Mutating a minibinder against a PurM-like domain

The target is a PurM-like N-terminal domain-containing protein from Bilateria.

Target sequence: MPRIGIGMDSCVIPLRHGGLSLVQTTDFFYPLVDDPYMMGRIACANVLSDLYAMGITECDNMLMLLSVSQRMTEKERDKVVPLMIRGFKDAAEEGGTSVTGGQTVVNPWIIIGGVATVVCQPNEFIM

Starting binder sequence: MEIFVKFHRIYGKLFLVEIYDEGDEYTVRVTDVETGESRSRSFPKSTPLLIRTMFKFVIEVAKQ

The predicted pose of the binder on its target:
């Protein structure tokens, strides 16, 4: 079940200027497919979907969060990680945005996710 | 092959959003959880801004 746990809602912060609001969401999950490229694509789609569910079709940037398994050899990581990152970046472009940063760590499990952020007018989202 | 499954609350209603990989296209299925009514649409993988376009369909269904 890709929707387990904490990433339930986007945050909305009214900004000090211009009557604008910042909308931000984050999510991460354990990948359910074996293809690292598709892992990245699906992860990006999951993160963006919380923004889209608010009726927002614009996204200003994304950050990628990647945890790779410590059980992988260096050779395996050298093949898998670039594909995961490519999949995430490609999906971000298909969502009309781009990946502008991220973090990769080594842990016992593969976890992939990210952050999506947009600054917009309050009449551009639904709650 | 189902590659995406997520619940979304949109306009106060709960929807199940599913995406299936059909090979040369994706199929998006949106189900109103309370009524059980579903709507689907297929999108060629070559669709410009594919992910944004697929989720615009999700919002379109949710408005109905």
């Amino acid at each position: 079940m890709p929707r387990i746990g904490i990433g339930m809602d986007s945050c909305v912060i009214p900004l000090r200027h211009g009557g604008l609001s910042l909308v931000q969401t984050t999510d991460f999950f354990y990948p359910l497919v074996d293809d690292p490229y598709m892992m990245g694509r699906i992860a990006c789609a999951n993160v963006l979907s919380d923004l889209y569910a608010m009726g927002i079709t614009e996204c200003d940037n994304m950050l990628m969060l990647l945890s790779v398994s410590q059980r992988m050899t260096e050779k395996e990581r050298d093949k898998v990680v670039p594909l995961m990152i490519r999949g995430f970046k490609d999906a971000a472009e298909e969502g009309g945005t781009s990946v502008t940063g991220g973090q990769t760590v080594v842990n016992p499990w593969i976890i992939i996710g990210g952050v999506a952020t947009v600054v917009c007018q309050p009449n551009e989202f639904i709650m | 092959m189902e590659i995406f499954v997520k619940f979304h609350r949109i306009y106060g209603k709960l929807f199940l959003v599913e995406i299936y990989d059909e090979g040369d296209e994706y199929t998006v299925r949106v189900t109103d959880v309370e009524t059980g009514e579903s709507r689907s649409r297929s999108f060629p993988k070559s669709t410009p801004l594919l992910i944004r376009t697929m989720f615009k369909f999700v919002i379109e269904v949710a408005k109905q």

Every structure and binding outcome here comes from computation, and nothing has been measured.

1. In simulations of the complex, the K6->H mutant is predicted to bind less favorably than the starting design, which remains the incumbent. On the binder's first strand, K6 forms salt bridges with target D27 and D50 and hydrogen bonds to target S49 and the N46 backbone. The mutant has no reliable pose, probably because a shorter, mostly neutral histidine cannot maintain this network.

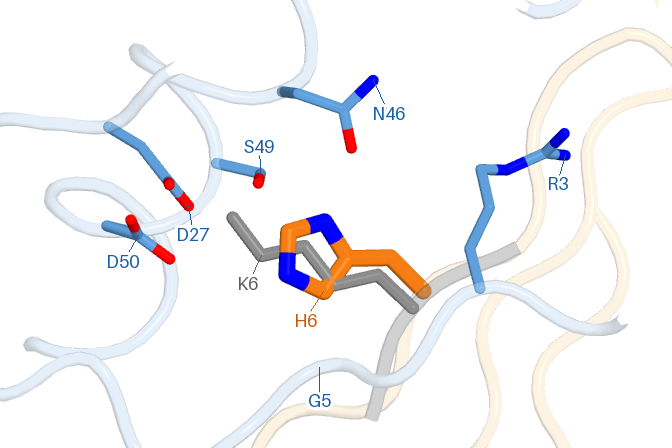
K6->H near target D27, N46, S49 and D50, with the old side chain gray, the new one orange and target residues blue. Here and below, any dashes link polar atoms that lie close in one sampled model; the text counts only contacts that most of the models share.

2. With F4->Y and F7->L, both on the first strand, the predicted association deteriorates. Binder F4 lies against A45, N46 and S49 of a target helix, while F7 makes no lasting contact. The mutant's placement is uncertain. An added hydroxyl may fit poorly at position 4, but the two effects cannot be separated.

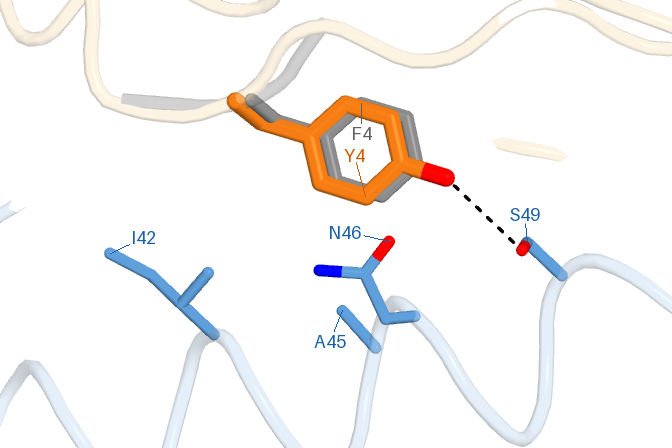
F4->Y beside target I42, A45, N46 and S49.

3. Predicted affinity following F4->M turns out lower, and no dependable pose emerges. Methionine is hydrophobic but flexible, so it may cover target A45, N46 and S49 less well than a flat, rigid phenyl ring. The incumbent keeps F4.

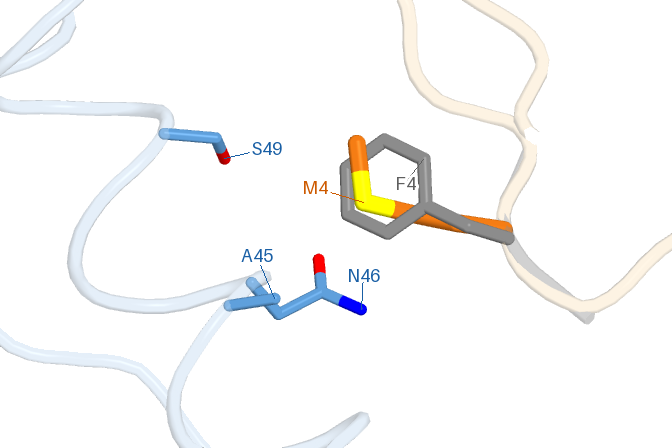
F4->M beside target A45, N46 and S49.

4. With F55->N, the computed affinity falls sharply. F55 extends from the binder's helix to rest on target S49 and Y52, and the mutant cannot be placed with confidence. A small polar amide likely forfeits that broad packing surface and may also loosen the binder's own core.

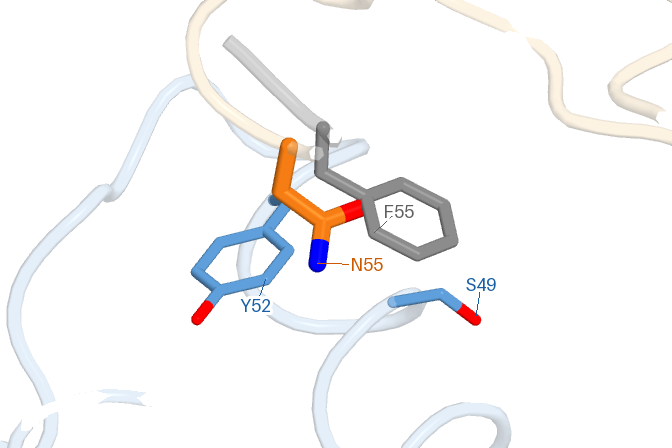
F55->N next to target S49 and Y52.

5. In the modelled complex, the I10->A mutant binds less favorably than the incumbent and has no well-defined pose. I10, on the first strand, touches target A53. Since that alanine offers only a methyl group, the binder probably has to supply the bulk that closes the gap.

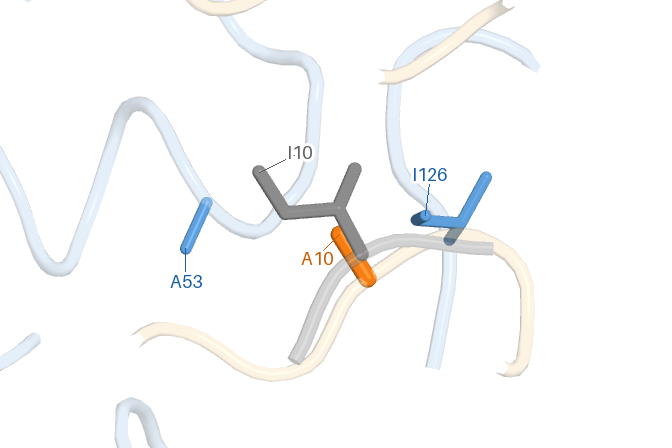
I10->A near target A53 and I126.

6. With F7->W, the predicted association seems to hold. Neither ring makes a persistent target contact from this first-strand position, which suggests that the extra bulk has nothing to grip. The incumbent retains F7.

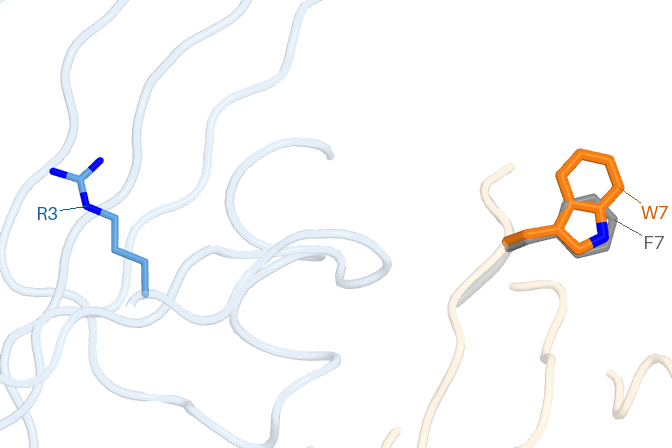
F7->W with target R3.

7. Computed affinity following R52->M turns out lower. From the binder's helix, R52 forms a salt bridge with target E58, packs against target T57 and G95, and hydrogen bonds to the backbones of target T57 and E94. Methionine trades all this for contact with target Y52. Binder K6 engages target N46 more closely, but binder F4 loses target A45, and binder I51 loses target A91 and its backbone bond to E94. Arginine therefore seems to help seat the whole binder.

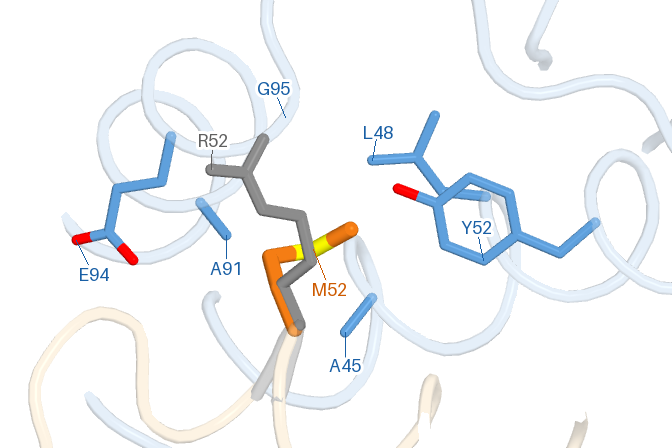
R52->M near target Y52, A91, E94 and G95, with the old binder laid onto the new pose.

8. With K6->A, the modelled affinity drops, and the binder's position becomes uncertain. Alanine has neither the charge to pair with target D27 and D50 nor a side-chain donor for hydrogen bonds. Together with the histidine mutant, this suggests that the site needs a long, positive side chain.

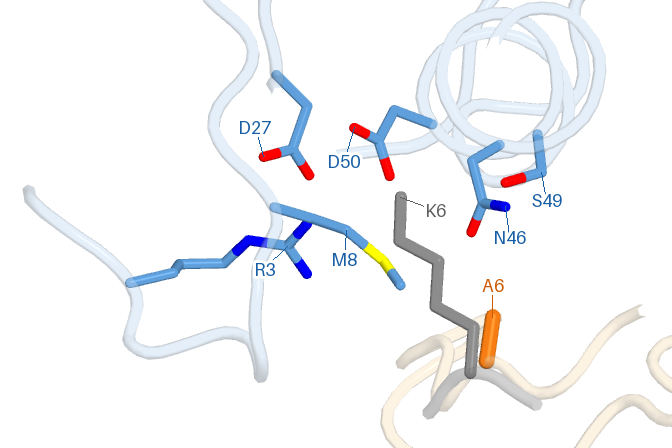
K6->A near target D27, N46, S49 and D50.

9. The mutant carrying I3->W and H8->Q is predicted to bind more favorably and becomes the incumbent. Both positions are on the first strand. Binder I3 touches target I42, and the larger tryptophan reaches target A45 as well. Binder H8 hydrogen bonds to target S49 and packs against S49, D50 and A53, whereas glutamine bonds to the S49 backbone and leaves D50. In the binder's helix, I51 gains target G95 and R52 loses its bond to the target T57 backbone. Wider hydrophobic coverage could explain the gain, though this mutant alone cannot apportion credit.

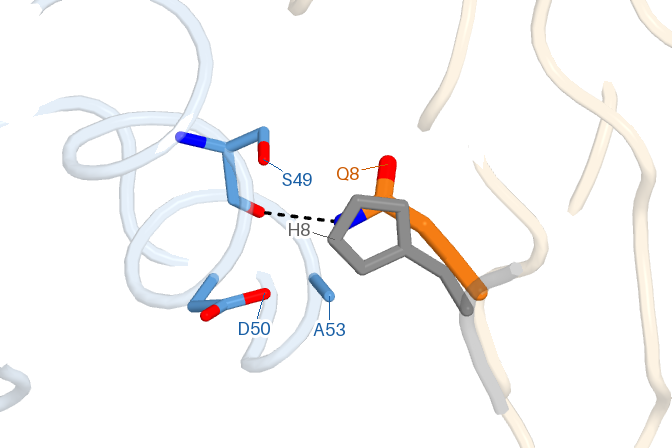
H8->Q beside target S49, D50 and A53.

10. With R52->E, the association is predicted to weaken. Glutamate preserves the backbone bond to target E94 and the contact with target G95, but loses target T57 and the salt bridge to target E58. As with methionine, removing the positive charge near this acidic loop residue appears costly, so R52 stays.

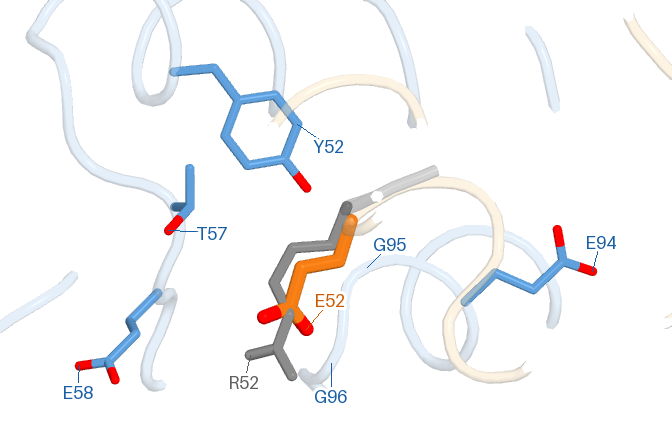
R52->E near target T57, E58, E94 and G95.

11. Predicted affinity following Q8->E and R52->T turns out lower. Binder E8 still touches target S49 and A53 and hydrogen bonds to S49, but it brings a negative charge close to target D50. Binder T52 keeps the E94 backbone bond and adds one to the target G95 backbone, yet gives up target T57 and E58. Binder I51 also loses target A91. Charge repulsion, the missing salt bridge or both could be responsible.

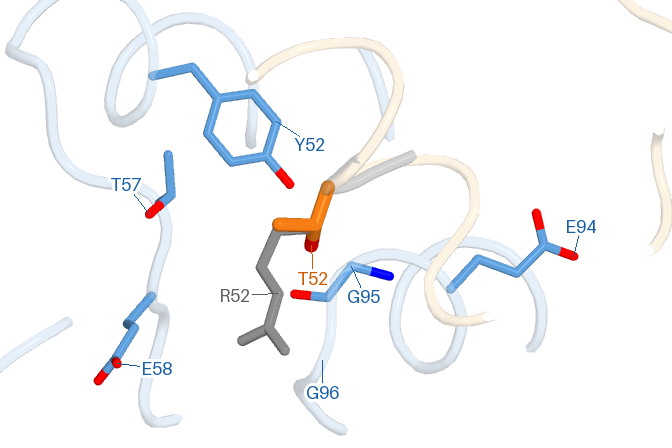
R52->T near target T57, E58, E94 and G95.

12. With I59->L, the computed affinity rises, and this mutant takes over as the incumbent. Isoleucine at this helix position only grazes target Y52 and G55, while leucine settles against G55. Leucine branches farther from the backbone, which may let it reach the loop surface that glycine leaves exposed. It also generally suits helices better.

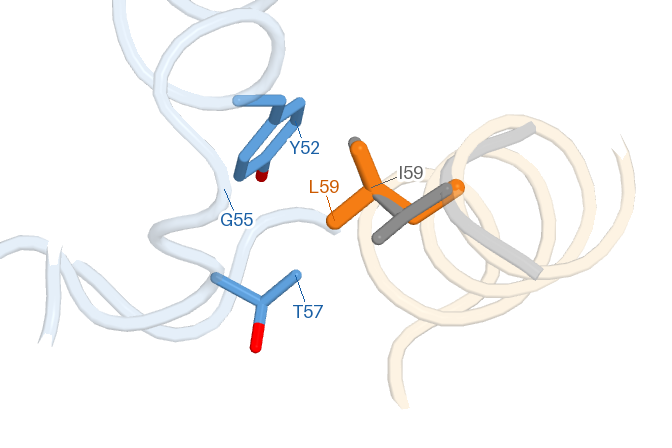
I59->L near target Y52, G55 and T57.

13. In the simulated complex, the Y26->Q mutant is predicted to bind more favorably, and it replaces the incumbent. Y26, on the binder's third strand, merely brushes target R41, and glutamine makes no stable target contact. The contacts do not explain this gain.

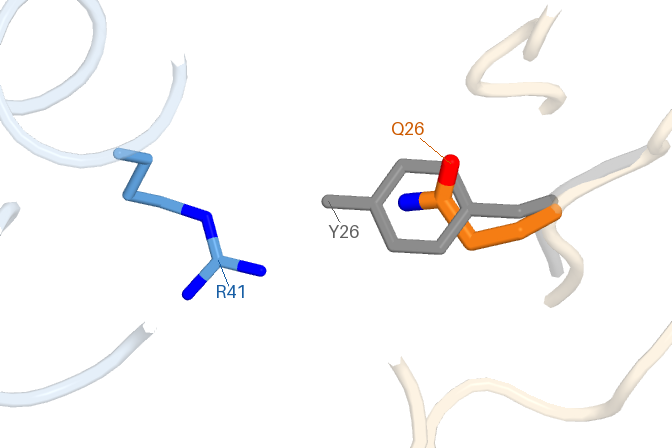
Y26->Q with target R41.

14. With Q8->L, the modelled association appears about the same. In the incumbent, Q8 rests on target S49 and hydrogen bonds to both its side chain and its backbone. Leucine gives up those bonds and packs against target S49 and A53. Nonpolar contact seems an adequate substitute here, but Q8 is retained.

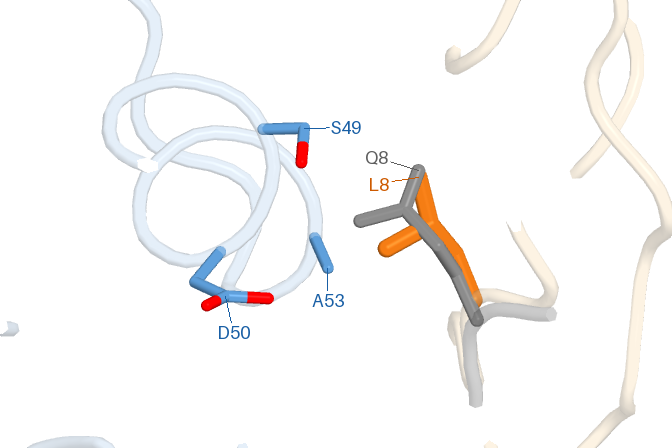
Q8->L beside target S49, D50 and A53.

15. Predicted affinity following G12->E and L59->A turns out much lower. Binder position 12, in a loop, stays clear of the target before and after. In the helix, alanine loses leucine's contact with target G55. Binder Q8 picks up target A53 and a hydrogen bond to target D50, apparently without compensating. Lost packing fits the earlier result at position 59, but replacing a flexible glycine could also strain the loop, so neither mutation can be blamed alone.

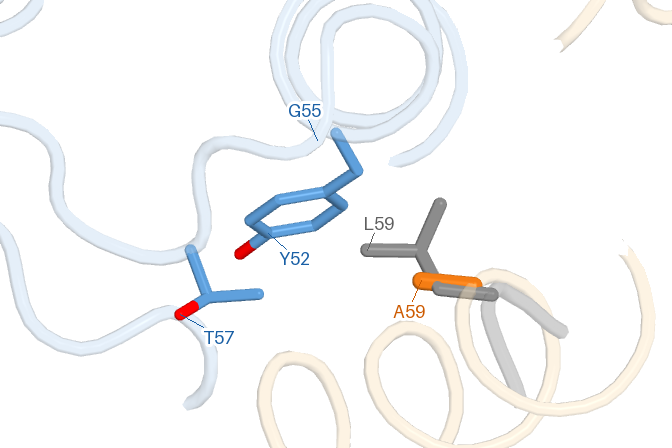
L59->A near target Y52, G55 and T57.

16. With E25->S, the computed affinity stays about where it was. Neither residue engages the target from this third-strand position, so its size and charge probably matter little. The incumbent keeps E25.

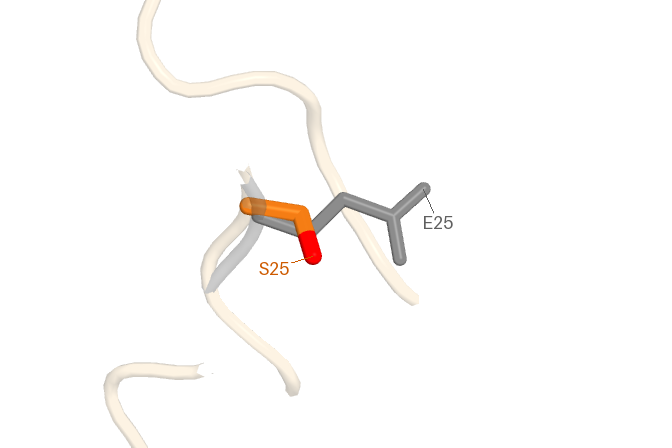
E25->S, with no target residue close enough to be drawn.

17. The Y20->F mutant is expected to bind about as favorably as the incumbent and is not adopted. This second-strand position makes no sustained target contact with either ring, and the hydroxyl appears dispensable.

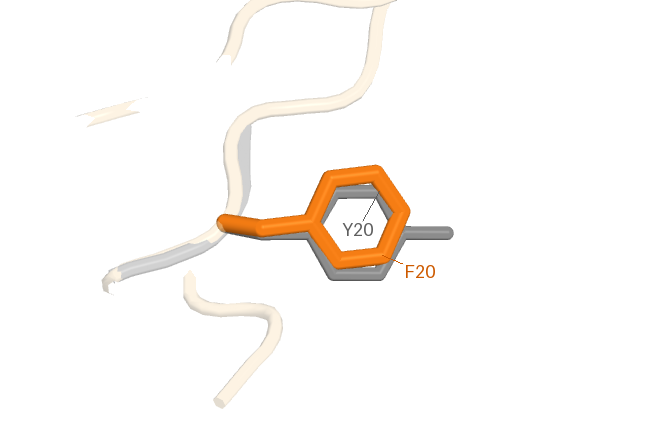
Y20->F, with no target residue close enough to be drawn.

18. With Q8->H, the predicted association holds roughly steady, and the incumbent stands. Histidine lacks glutamine's bond to the target S49 backbone but bonds to its side chain and packs against target S49, D50 and A53. Because restoring the original residue costs little, the gain in mutant 9 probably comes mainly from I3->W.

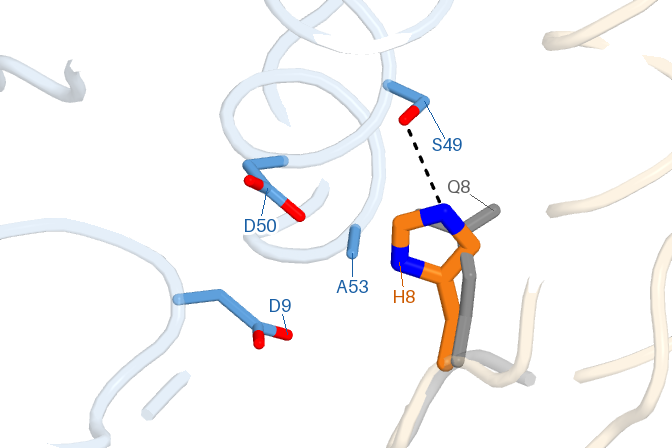
Q8->H beside target S49, D50 and A53.

The best design is mutant 13, which carries I3->W, H8->Q, Y26->Q and I59->L. It is predicted to bind far better than the starting design, with a confidently modelled interface.

Final binder sequence: MEWFVKFQRIYGKLFLVEIYDEGDEQTVRVTDVETGESRSRSFPKSTPLLIRTMFKFVLEVAKQ

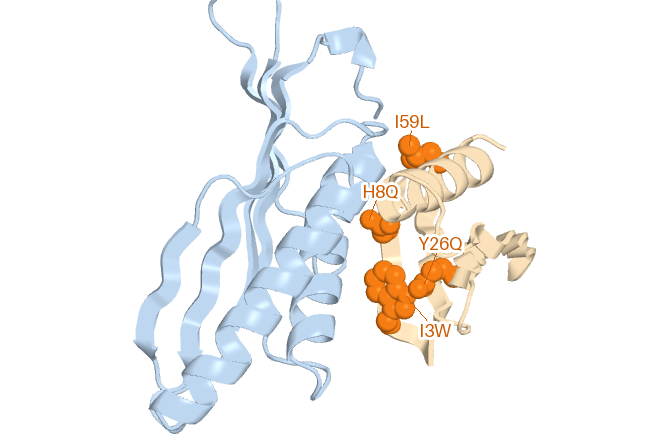
The whole final complex, with the target pale blue, the binder pale orange and side chains that differ from the start as orange spheres.

Against this target, the predictions favor hydrophobic coverage supported by well-placed positive charges. On the binder's first strand, that means tryptophan at position 3 over target M38, I42 and A45, phenylalanine at 4 over target A45, N46 and S49, lysine at 6 facing target D50, and isoleucine at 10 against target A53. Position 8 accepts glutamine, histidine or leucine, though an acid beside target D50 is suspect.

On the binder's helix, the predictions favor arginine at 52 for target E58, an aromatic ring at 55 against target S49 and Y52, and leucine at 59 against target G55. Backbone hydrogen bonds from binder residues 50 to 52 to target E94 also hold this helix in the model. Glutamine is preferred to tyrosine at binder position 26 for unclear reasons, while the lone mutations at 7, 20 and 25 make little difference. The changes to avoid are removing the positive charge at binder position 6 or 52 and shrinking the hydrophobic side chains that meet the target.